The target is Coenzyme PQQ synthesis D from Anaerococcus, possibly one domain of it: MKLDLGKIPKKNVDYDYDEESKIYTILMVHTGLNHRLAQKIWHKPKITRVRLEGMGNTVWEAINGQNSIEDIGEILKEIYGEKAEPLYERLGQYLRHLEKNKFIKY

Our starting design is an antibody Fv: VH: QVQLVQSGAEVKKPGASVKVSCKASGYNFESYTINWMRQAPGQGLEWMGWIAVFFKTTTYADKFQGRVTFTLDTSISTAYMELSRLRSDDTAVYYCARSDLEDEPLDYWGQGTLVTVSS VL: DVVMTQSPLSLPVTLGQPASISCRSSQSLLLDDGDDLLHWYLQKPGQSPQLLIYLSSNRFSGVPDRFSGSGSGTDFTLKISRVEAEDVGVYYCMQSVQVPFTFGQGTKLEIK

The predicted pose of the binder on its target:
Amino acid sequence: MKLDLGKIPKKNVDYDYDEESKIYTILMVHTGLNHRLAQKIWHKPKITRVRLEGMGNTVWEAINGQNSIEDIGEILKEIYGEKAEPLYERLGQYLRHLEKNKFIKY
Amino acid sequence: QVQLVQSGAEVKKPGASVKVSCKASGYNFESYTINWMRQAPGQGLEWMGWIAVFFKTTTYADKFQGRVTFTLDTSISTAYMELSRLRSDDTAVYYCARSDLEDEPLDYWGQGTLVTVSS
Amino acid sequence: DVVMTQSPLSLPVTLGQPASISCRSSQSLLLDDGDDLLHWYLQKPGQSPQLLIYLSSNRFSGVPDRFSGSGSGTDFTLKISRVEAEDVGVYYCMQSVQVPFTFGQGTKLEIK
Repeated sequence: MKLDLGKIPKKNVDYDYDEESKIYTILMVHTGLNHRLAQKIWHKPKITRVRLEGMGNTVWEAINGQNSIEDIGEILKEIYGEKAEPLYERLGQYLRHLEKNKFIKY
Repeated sequence: QVQLVQSGAEVKKPGASVKVSCKASGYNFESYTINWMRQAPGQGLEWMGWIAVFFKTTTYADKFQGRVTFTLDTSISTAYMELSRLRSDDTAVYYCARSDLEDEPLDYWGQGTLVTVSS
Repeated sequence: DVVMTQSPLSLPVTLGQPASISCRSSQSLLLDDGDDLLHWYLQKPGQSPQLLIYLSSNRFSGVPDRFSGSGSGTDFTLKISRVEAEDVGVYYCMQSVQVPFTFGQGTKLEIK
């Protein structure tokens, strides 16, 4: 997989933010074919929660529709230093994972 | 050689909590994901969730949301699963297993930890 | 949730004969890049599961070549060309396309 560092990811799902802990939680909403009918009957969708901590939390915060992958990597490097290495291999795999799950888009 | 070694069997009463450890060796712990599964006696496998170690990203299966917590101690290459408010139907063998972030097969498994919940 | 359905659930076989196990998913497991996120595991009696086949057809390291996987989309097959005594156990398919990851019910292979 070739990583294009100039690509700019965007968040593609709802999320919660906890002010006390500063932690984001991705809300993976499971909706069926009857999305328009759901608006009329007020049902609760099934939600899977993906908790972000540490570097994952930092990556999510940095995904703002303006930062390229390279920009996000530089943020991680600045905050975590050598603990982030090998930075772009790991970041690329993580972002591909988020994209596979439709949490982000380009 | 990749190895996942889990903590020993536990006997618990309903309402208690259990914390199972999974110590990894033979690979770069931070480069992989740890998944947790369980298997009730005579039953099939059930995925409980995973934690991506390097990025500390955690997903719990909805069934366990609110009762299970995955944590890490990367200084000793160990993952933990804590299940609270135990019920008799939580009696099972609990497994940890490693996967990568891309294709996510569970390539190496721990030996399993029997948790028995009885009144 | 993606439902994984295995058949048969019980598979008695004669030593040295072929065996075949079917796994069907309620949704396609095929990604845009051409990979099927379907994996096969064997749980021998008294042991942890072990990975046999990943991405539908790739044998994991150390798995004998008598094991093969095939299929795409929603229908998958694990084949053993010549069953040996050490192949006894419960076989599971698993999807990793979306959370929660789900397993088939298991196929118990026994020597008759």

Nothing here rests on a binding measurement: every structure and every outcome is a prediction. Residues are numbered sequentially along each chain.

Let's begin with the site, where a target strand meets a helical surface. The antibody's CDR-H2 forms backbone hydrogen bonds with target R51, E53 and G56, and sets heavy-chain F55 among target M55, V59, R90 and Y94. CDR-H3 meets target Q93 and H97, and shares the positively charged R96 and K100 with the light chain. We compare each candidate with the best design so far.

## Candidate 1: light-chain S96I

Light-chain S96I, in CDR-L3, comes out behind the starting design in the prediction. The serine has a backbone hydrogen bond with target K100. With isoleucine, the antibody cannot be placed reliably, so we can only suspect that a larger, branched side chain disturbs the loop. We keep serine.

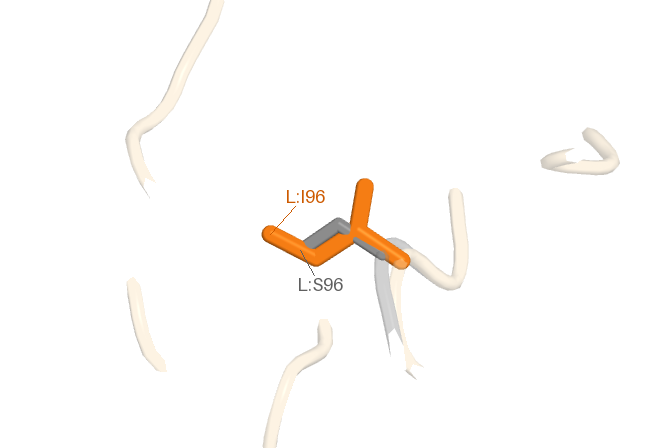
Light-chain S96I is laid onto the earlier pose, old side chain gray and new orange, with target residues, blue in other close-ups, too distant to draw. Dashes in these pictures mark polar contacts in a single prediction; the description keeps to bonds found in a majority of the models.

## Candidate 2: heavy-chain L101I+E104M

With heavy-chain L101I+E104M, in CDR-H3, predicted binding is much stronger. Isoleucine keeps leucine's contacts with target Q93 and H97, including the backbone hydrogen bond, and also reaches Y94. Methionine gives up glutamate's hydrogen bond to target H97 and salt bridge to K100, and finds no lasting partner.

Better packing against the tyrosine ring may help, as may sparing a charged group the cost of shedding water. We cannot separate the mutations, and both go forward.

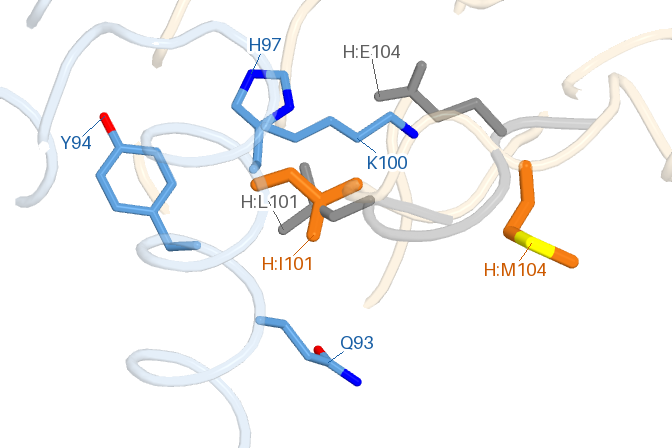
Heavy-chain L101I+E104M is shown with target Q93, Y94, H97 and K100.

## Candidate 3: heavy-chain K56L

Heavy-chain K56L, in CDR-H2, weakens predicted binding. Both residues lie against target E53 and hydrogen-bond to it backbone to backbone, and heavy-chain E102 even gains a contact with target Q93. Lysine's charge may suit the neighboring glutamate, but the contacts do not explain the drop. Lysine stays.

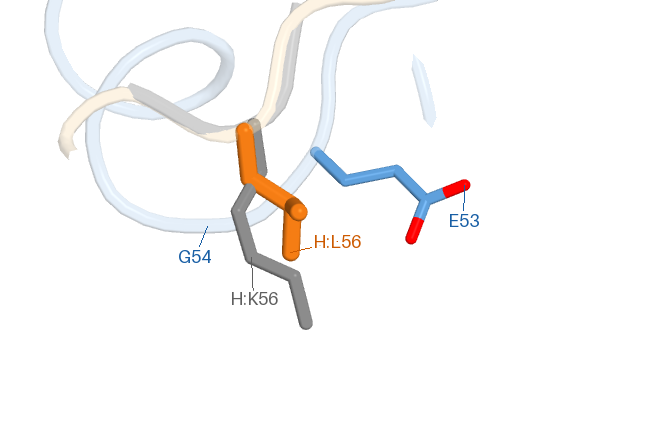
Heavy-chain K56L appears beside target E53 and G54.

## Candidate 4: heavy-chain E102Y + light-chain Q27N

Heavy-chain E102Y + light-chain Q27N comes out far behind in the prediction. The glutamate has a salt bridge with target R96 and a backbone hydrogen bond with K100, while the glutamine, in CDR-L1, makes no consistent contact. The candidate yields no trustworthy bound structure. A bulky ring may fit poorly at 102, but either mutation could be responsible, and we keep neither.

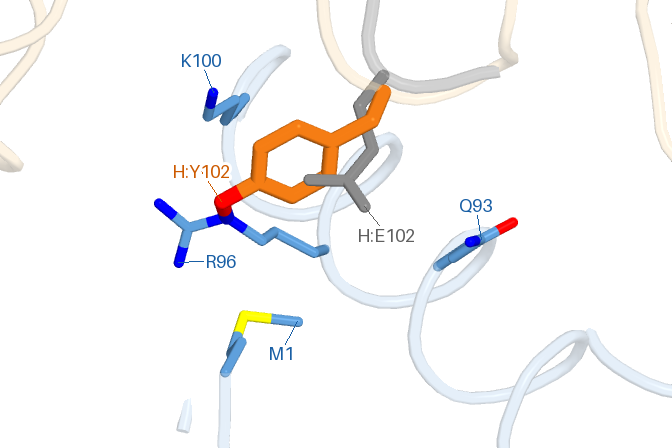
Heavy-chain E102Y is drawn with target M1, Q93, R96 and K100.

## Candidate 5: heavy-chain F54L

Heavy-chain F54L, in CDR-H2, comes out ahead in the prediction. Phenylalanine touches target M55, A84 and R90; leucine keeps M55 and R90. Target R90 trades its salt bridge with heavy-chain E30 for a hydrogen bond with heavy-chain S31. Farther away, heavy-chain E102 gains target Q93 and loses its bond to K100, which now pairs with light-chain D33.

The smaller side chain perhaps lets the interface settle more comfortably. We carry it forward.

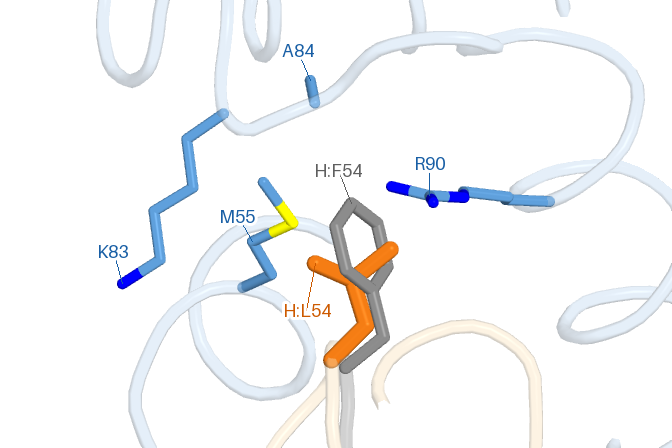
Heavy-chain F54L is shown among target M55, K83, A84 and R90.

## Candidate 6: heavy-chain E102V

Heavy-chain E102V leaves predicted binding about the same. Valine loses the salt bridge to target R96, but still rests against Q93 and R96, and adds packing and a backbone hydrogen bond with K100. These changes may offset each other, so the charge appears dispensable. The best design so far is unchanged.

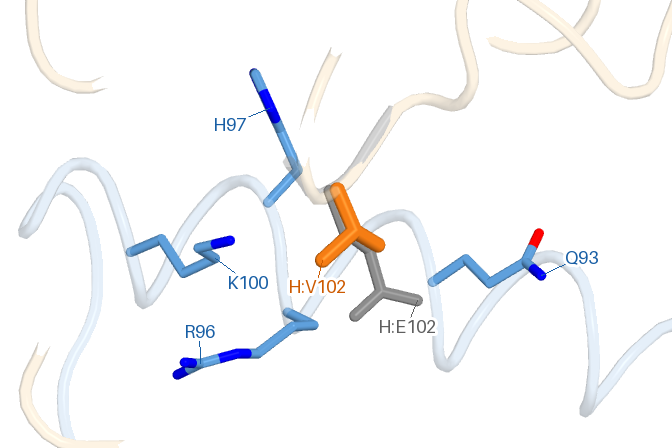
Heavy-chain E102V appears with target Q93, R96, H97 and K100.

## Candidate 7: heavy-chain E102D+D103E

For heavy-chain E102D+D103E, predicted binding is much weaker. The shorter residue at 102 keeps the salt bridge to target R96 but loses Q93, and the longer one at 103 loses aspartate's salt bridge to target K100. Net charge is identical, which suggests that reach and placement matter here. Neither mutation is retained.

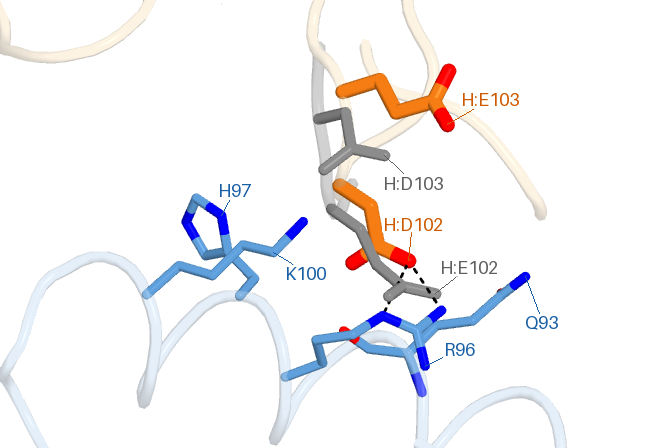
Heavy-chain E102D+D103E is drawn with target Q93, R96, H97 and K100.

## Candidate 8: heavy-chain K56L

Heavy-chain K56L, now on the design carrying F54L, falls far behind in the prediction. Lysine has its packing and backbone bond with target E53, whereas the leucine candidate's placement is too uncertain to read. We have no new contacts to explain the result, and lysine remains.

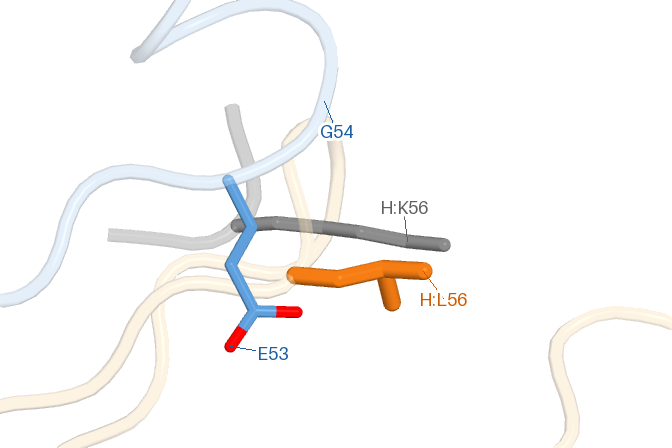
Heavy-chain K56L is overlaid on the earlier pose, near target E53 and G54.

## Candidate 9: heavy-chain I101M

Predicted binding is weaker with heavy-chain I101M. Methionine touches the same target residues, Q93, Y94 and H97, and preserves the backbone hydrogen bond, so the contacts offer no explanation. Its more flexible side chain may simply cost more to hold still. We stay with isoleucine.

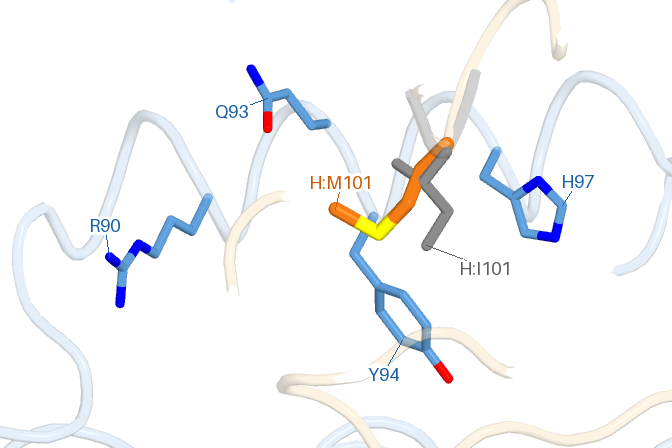
Heavy-chain I101M is shown with target R90, Q93, Y94 and H97.

## Candidate 10: heavy-chain E102V + light-chain V99L

Heavy-chain E102V + light-chain V99L strengthens predicted binding. Valine at 102 again gives up the salt bridge to target R96 and gains a backbone hydrogen bond with K100. In CDR-L3, the old valine sits against target M28 and T48, while leucine lightly brushes those and H30, V50, N101 and F103.

Recall that E102V alone makes little difference on this same design. That points to the leucine or to the combination, although such faint contacts leave the mechanism unclear. Both go forward.

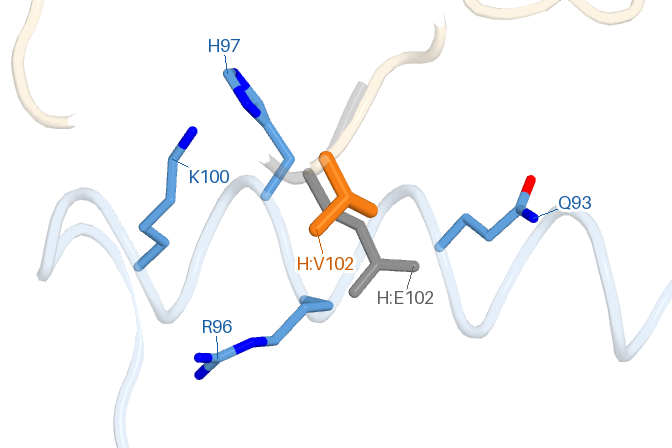
Heavy-chain E102V is seen beside target Q93, R96, H97 and K100.

## Candidate 11: heavy-chain W50L

Heavy-chain W50L, in CDR-H2, comes out roughly level in the prediction. Tryptophan leans on target H97, and leucine loses that contact. Light-chain Q98 also lets go of target H30. In possible compensation, heavy-chain T59 and Q65 reach target V50 and R49, and light-chain L99 settles against target N101. With no clear gain, tryptophan stays.

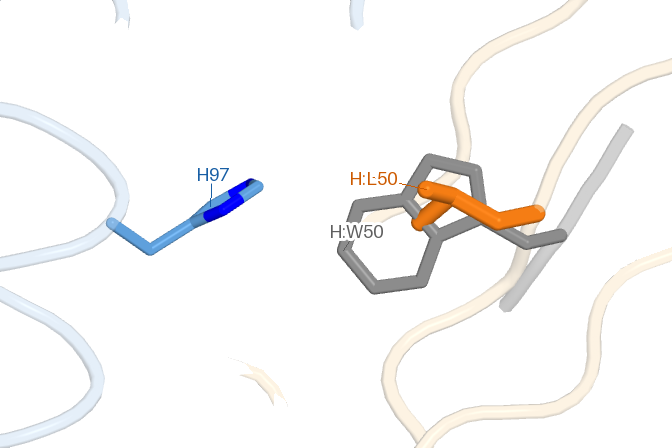
Heavy-chain W50L is drawn next to target H97.

## Candidate 12: heavy-chain A52I

With heavy-chain A52I, in CDR-H2, predicted binding is stronger. Alanine has no stable contact with the target, whereas isoleucine reaches Y94 and H97. Heavy-chain I101 gives up its own contact with target Y94. The likely benefit is that a larger hydrophobic side chain fills space beside the two rings. It joins the best design so far.

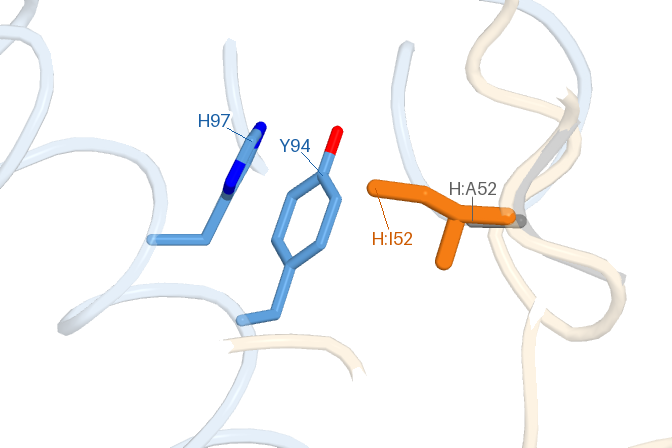
Heavy-chain A52I appears with target Y94 and H97.

## Candidate 13: heavy-chain V53I+K56L

Heavy-chain V53I+K56L makes little difference to predicted binding. Neither residue at 53 engages the target steadily, and leucine at 56 preserves the contacts with target E53. Light-chain S96 loses its backbone bond with target K100. None of this explains why K56L is tolerated here, and we keep neither mutation.

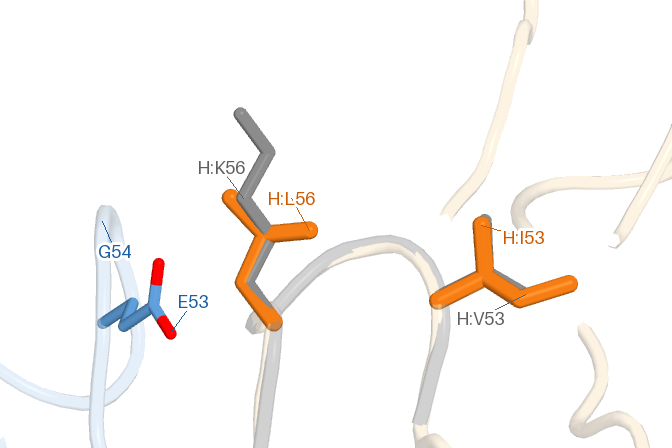
Heavy-chain V53I+K56L is shown with target E53 and G54.

## Candidate 14: heavy-chain S31D

Heavy-chain S31D, in CDR-H1, finishes about even in the prediction. Serine's hydrogen bond to target R90 becomes a salt bridge, while heavy-chain V102 loses its packing against target R96. That loss, or the cost of drawing charges out of water, may cancel the added attraction. Serine stays.

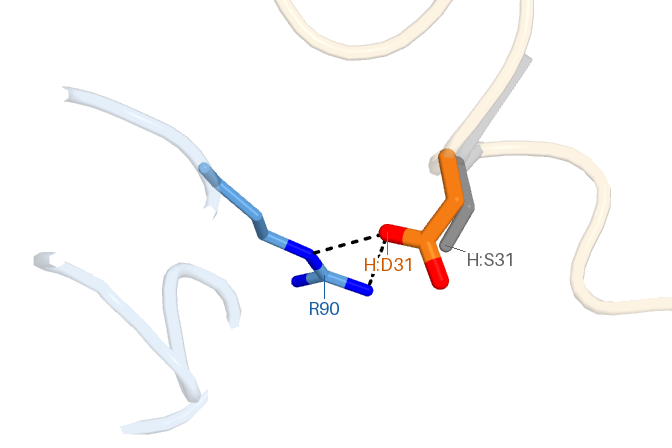
Heavy-chain S31D is drawn beside target R90.

## Candidate 15: heavy-chain K56L

Heavy-chain K56L, alone on the best design so far, leaves predicted binding essentially unchanged. The packing and backbone bond with target E53 persist, so leucine is tolerated without V53I. Its effect seems to depend on the surrounding design, or on variability in the prediction, and we cannot call lysine's charge essential. We retain lysine.

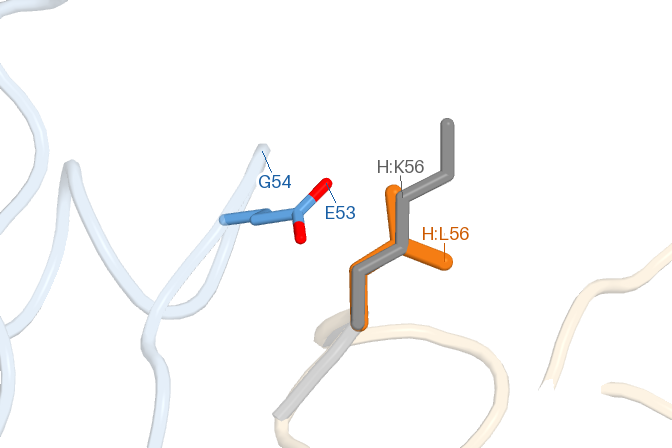
Heavy-chain K56L is seen with target E53 and G54.

## Candidate 16: heavy-chain F55K + light-chain V97Y

Heavy-chain F55K + light-chain V97Y makes predicted binding much weaker. Phenylalanine nestles among target M55, G56, V59, R90 and Y94, while the valine, in CDR-L3, only grazes target K100 and N101. No dependable complex emerges for the candidate. Putting a charge into a largely hydrophobic pocket is the natural suspect, though the tyrosine may contribute. Both are dropped.

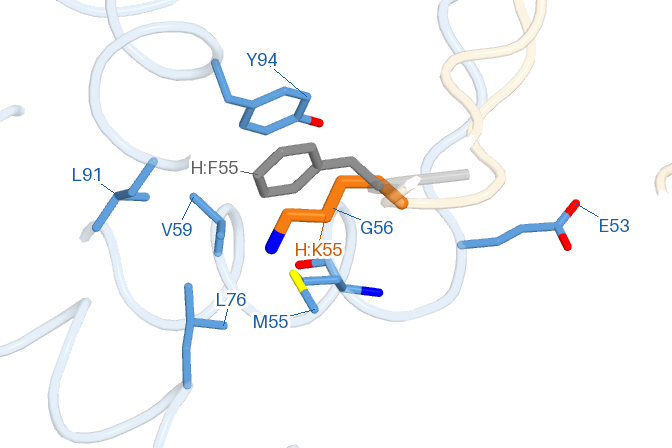
Heavy-chain F55K is laid onto the earlier pose, with target residues including M55, G56, V59 and Y94.

## Candidate 17: heavy-chain W50T+F55L

Heavy-chain W50T+F55L lands far behind in the prediction. It removes both the ring against target H97 and the ring in the pocket by M55 and Y94, and the bound arrangement becomes uncertain. Since W50L is tolerated in an earlier design, suspicion falls on F55L, but threonine is not leucine and neither mutation is tested alone. We adopt neither.

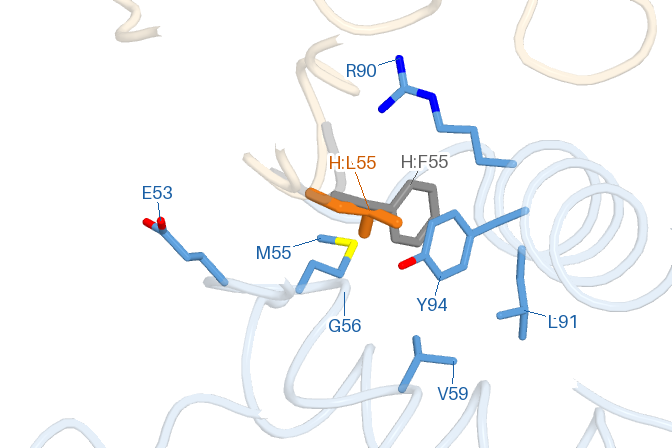
Heavy-chain F55L is overlaid on the earlier pose, with target residues including M55, V59, R90 and Y94.

## What this target wants

The best design overall is candidate 12, far ahead of the start in the prediction and with a confidently modelled interface. It carries heavy-chain A52I+F54L+L101I+E102V+E104M and light-chain V99L.

Here is its sequence: VH: QVQLVQSGAEVKKPGASVKVSCKASGYNFESYTINWMRQAPGQGLEWMGWIIVLFKTTTYADKFQGRVTFTLDTSISTAYMELSRLRSDDTAVYYCARSDIVDMPLDYWGQGTLVTVSS VL: DVVMTQSPLSLPVTLGQPASISCRSSQSLLLDDGDDLLHWYLQKPGQSPQLLIYLSSNRFSGVPDRFSGSGSGTDFTLKISRVEAEDVGVYYCMQSVQLPFTFGQGTKLEIK

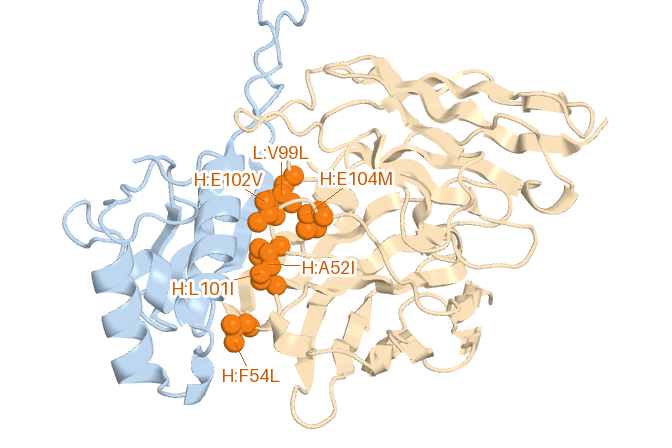
The whole final complex shows the target in pale blue, the antibody in pale orange and the side chains changed from the start as orange spheres.

The predictions favor a CDR-H2 that keeps its backbone bonds to target R51, E53 and G56, with well-fitted hydrophobic side chains around it. On the heavy chain, that means aromatic F55 in the pocket, leucine at 54 against target M55 and R90, and isoleucines at 52 and 101 covering target Q93, Y94 and H97. Heavy-chain S31 and T57 add hydrogen bonds to target R90 and Y94.

Around that core, the favored design pairs light-chain aspartates with target K46 and R96, and combines heavy-chain V102 with light-chain L99. Yet a salt bridge is no guarantee of stronger predicted binding: the one at heavy-chain 31 adds no clear benefit, and those at 102 and 104 can be given up.

The predictions argue against isoleucine at light-chain 96 and methionine at heavy-chain 101, and leucine at heavy-chain 56 is neutral at best. On the less certain evidence of paired mutations, they also discourage tyrosine at heavy-chain 102, swapping the acids at 102 and 103, and replacing F55.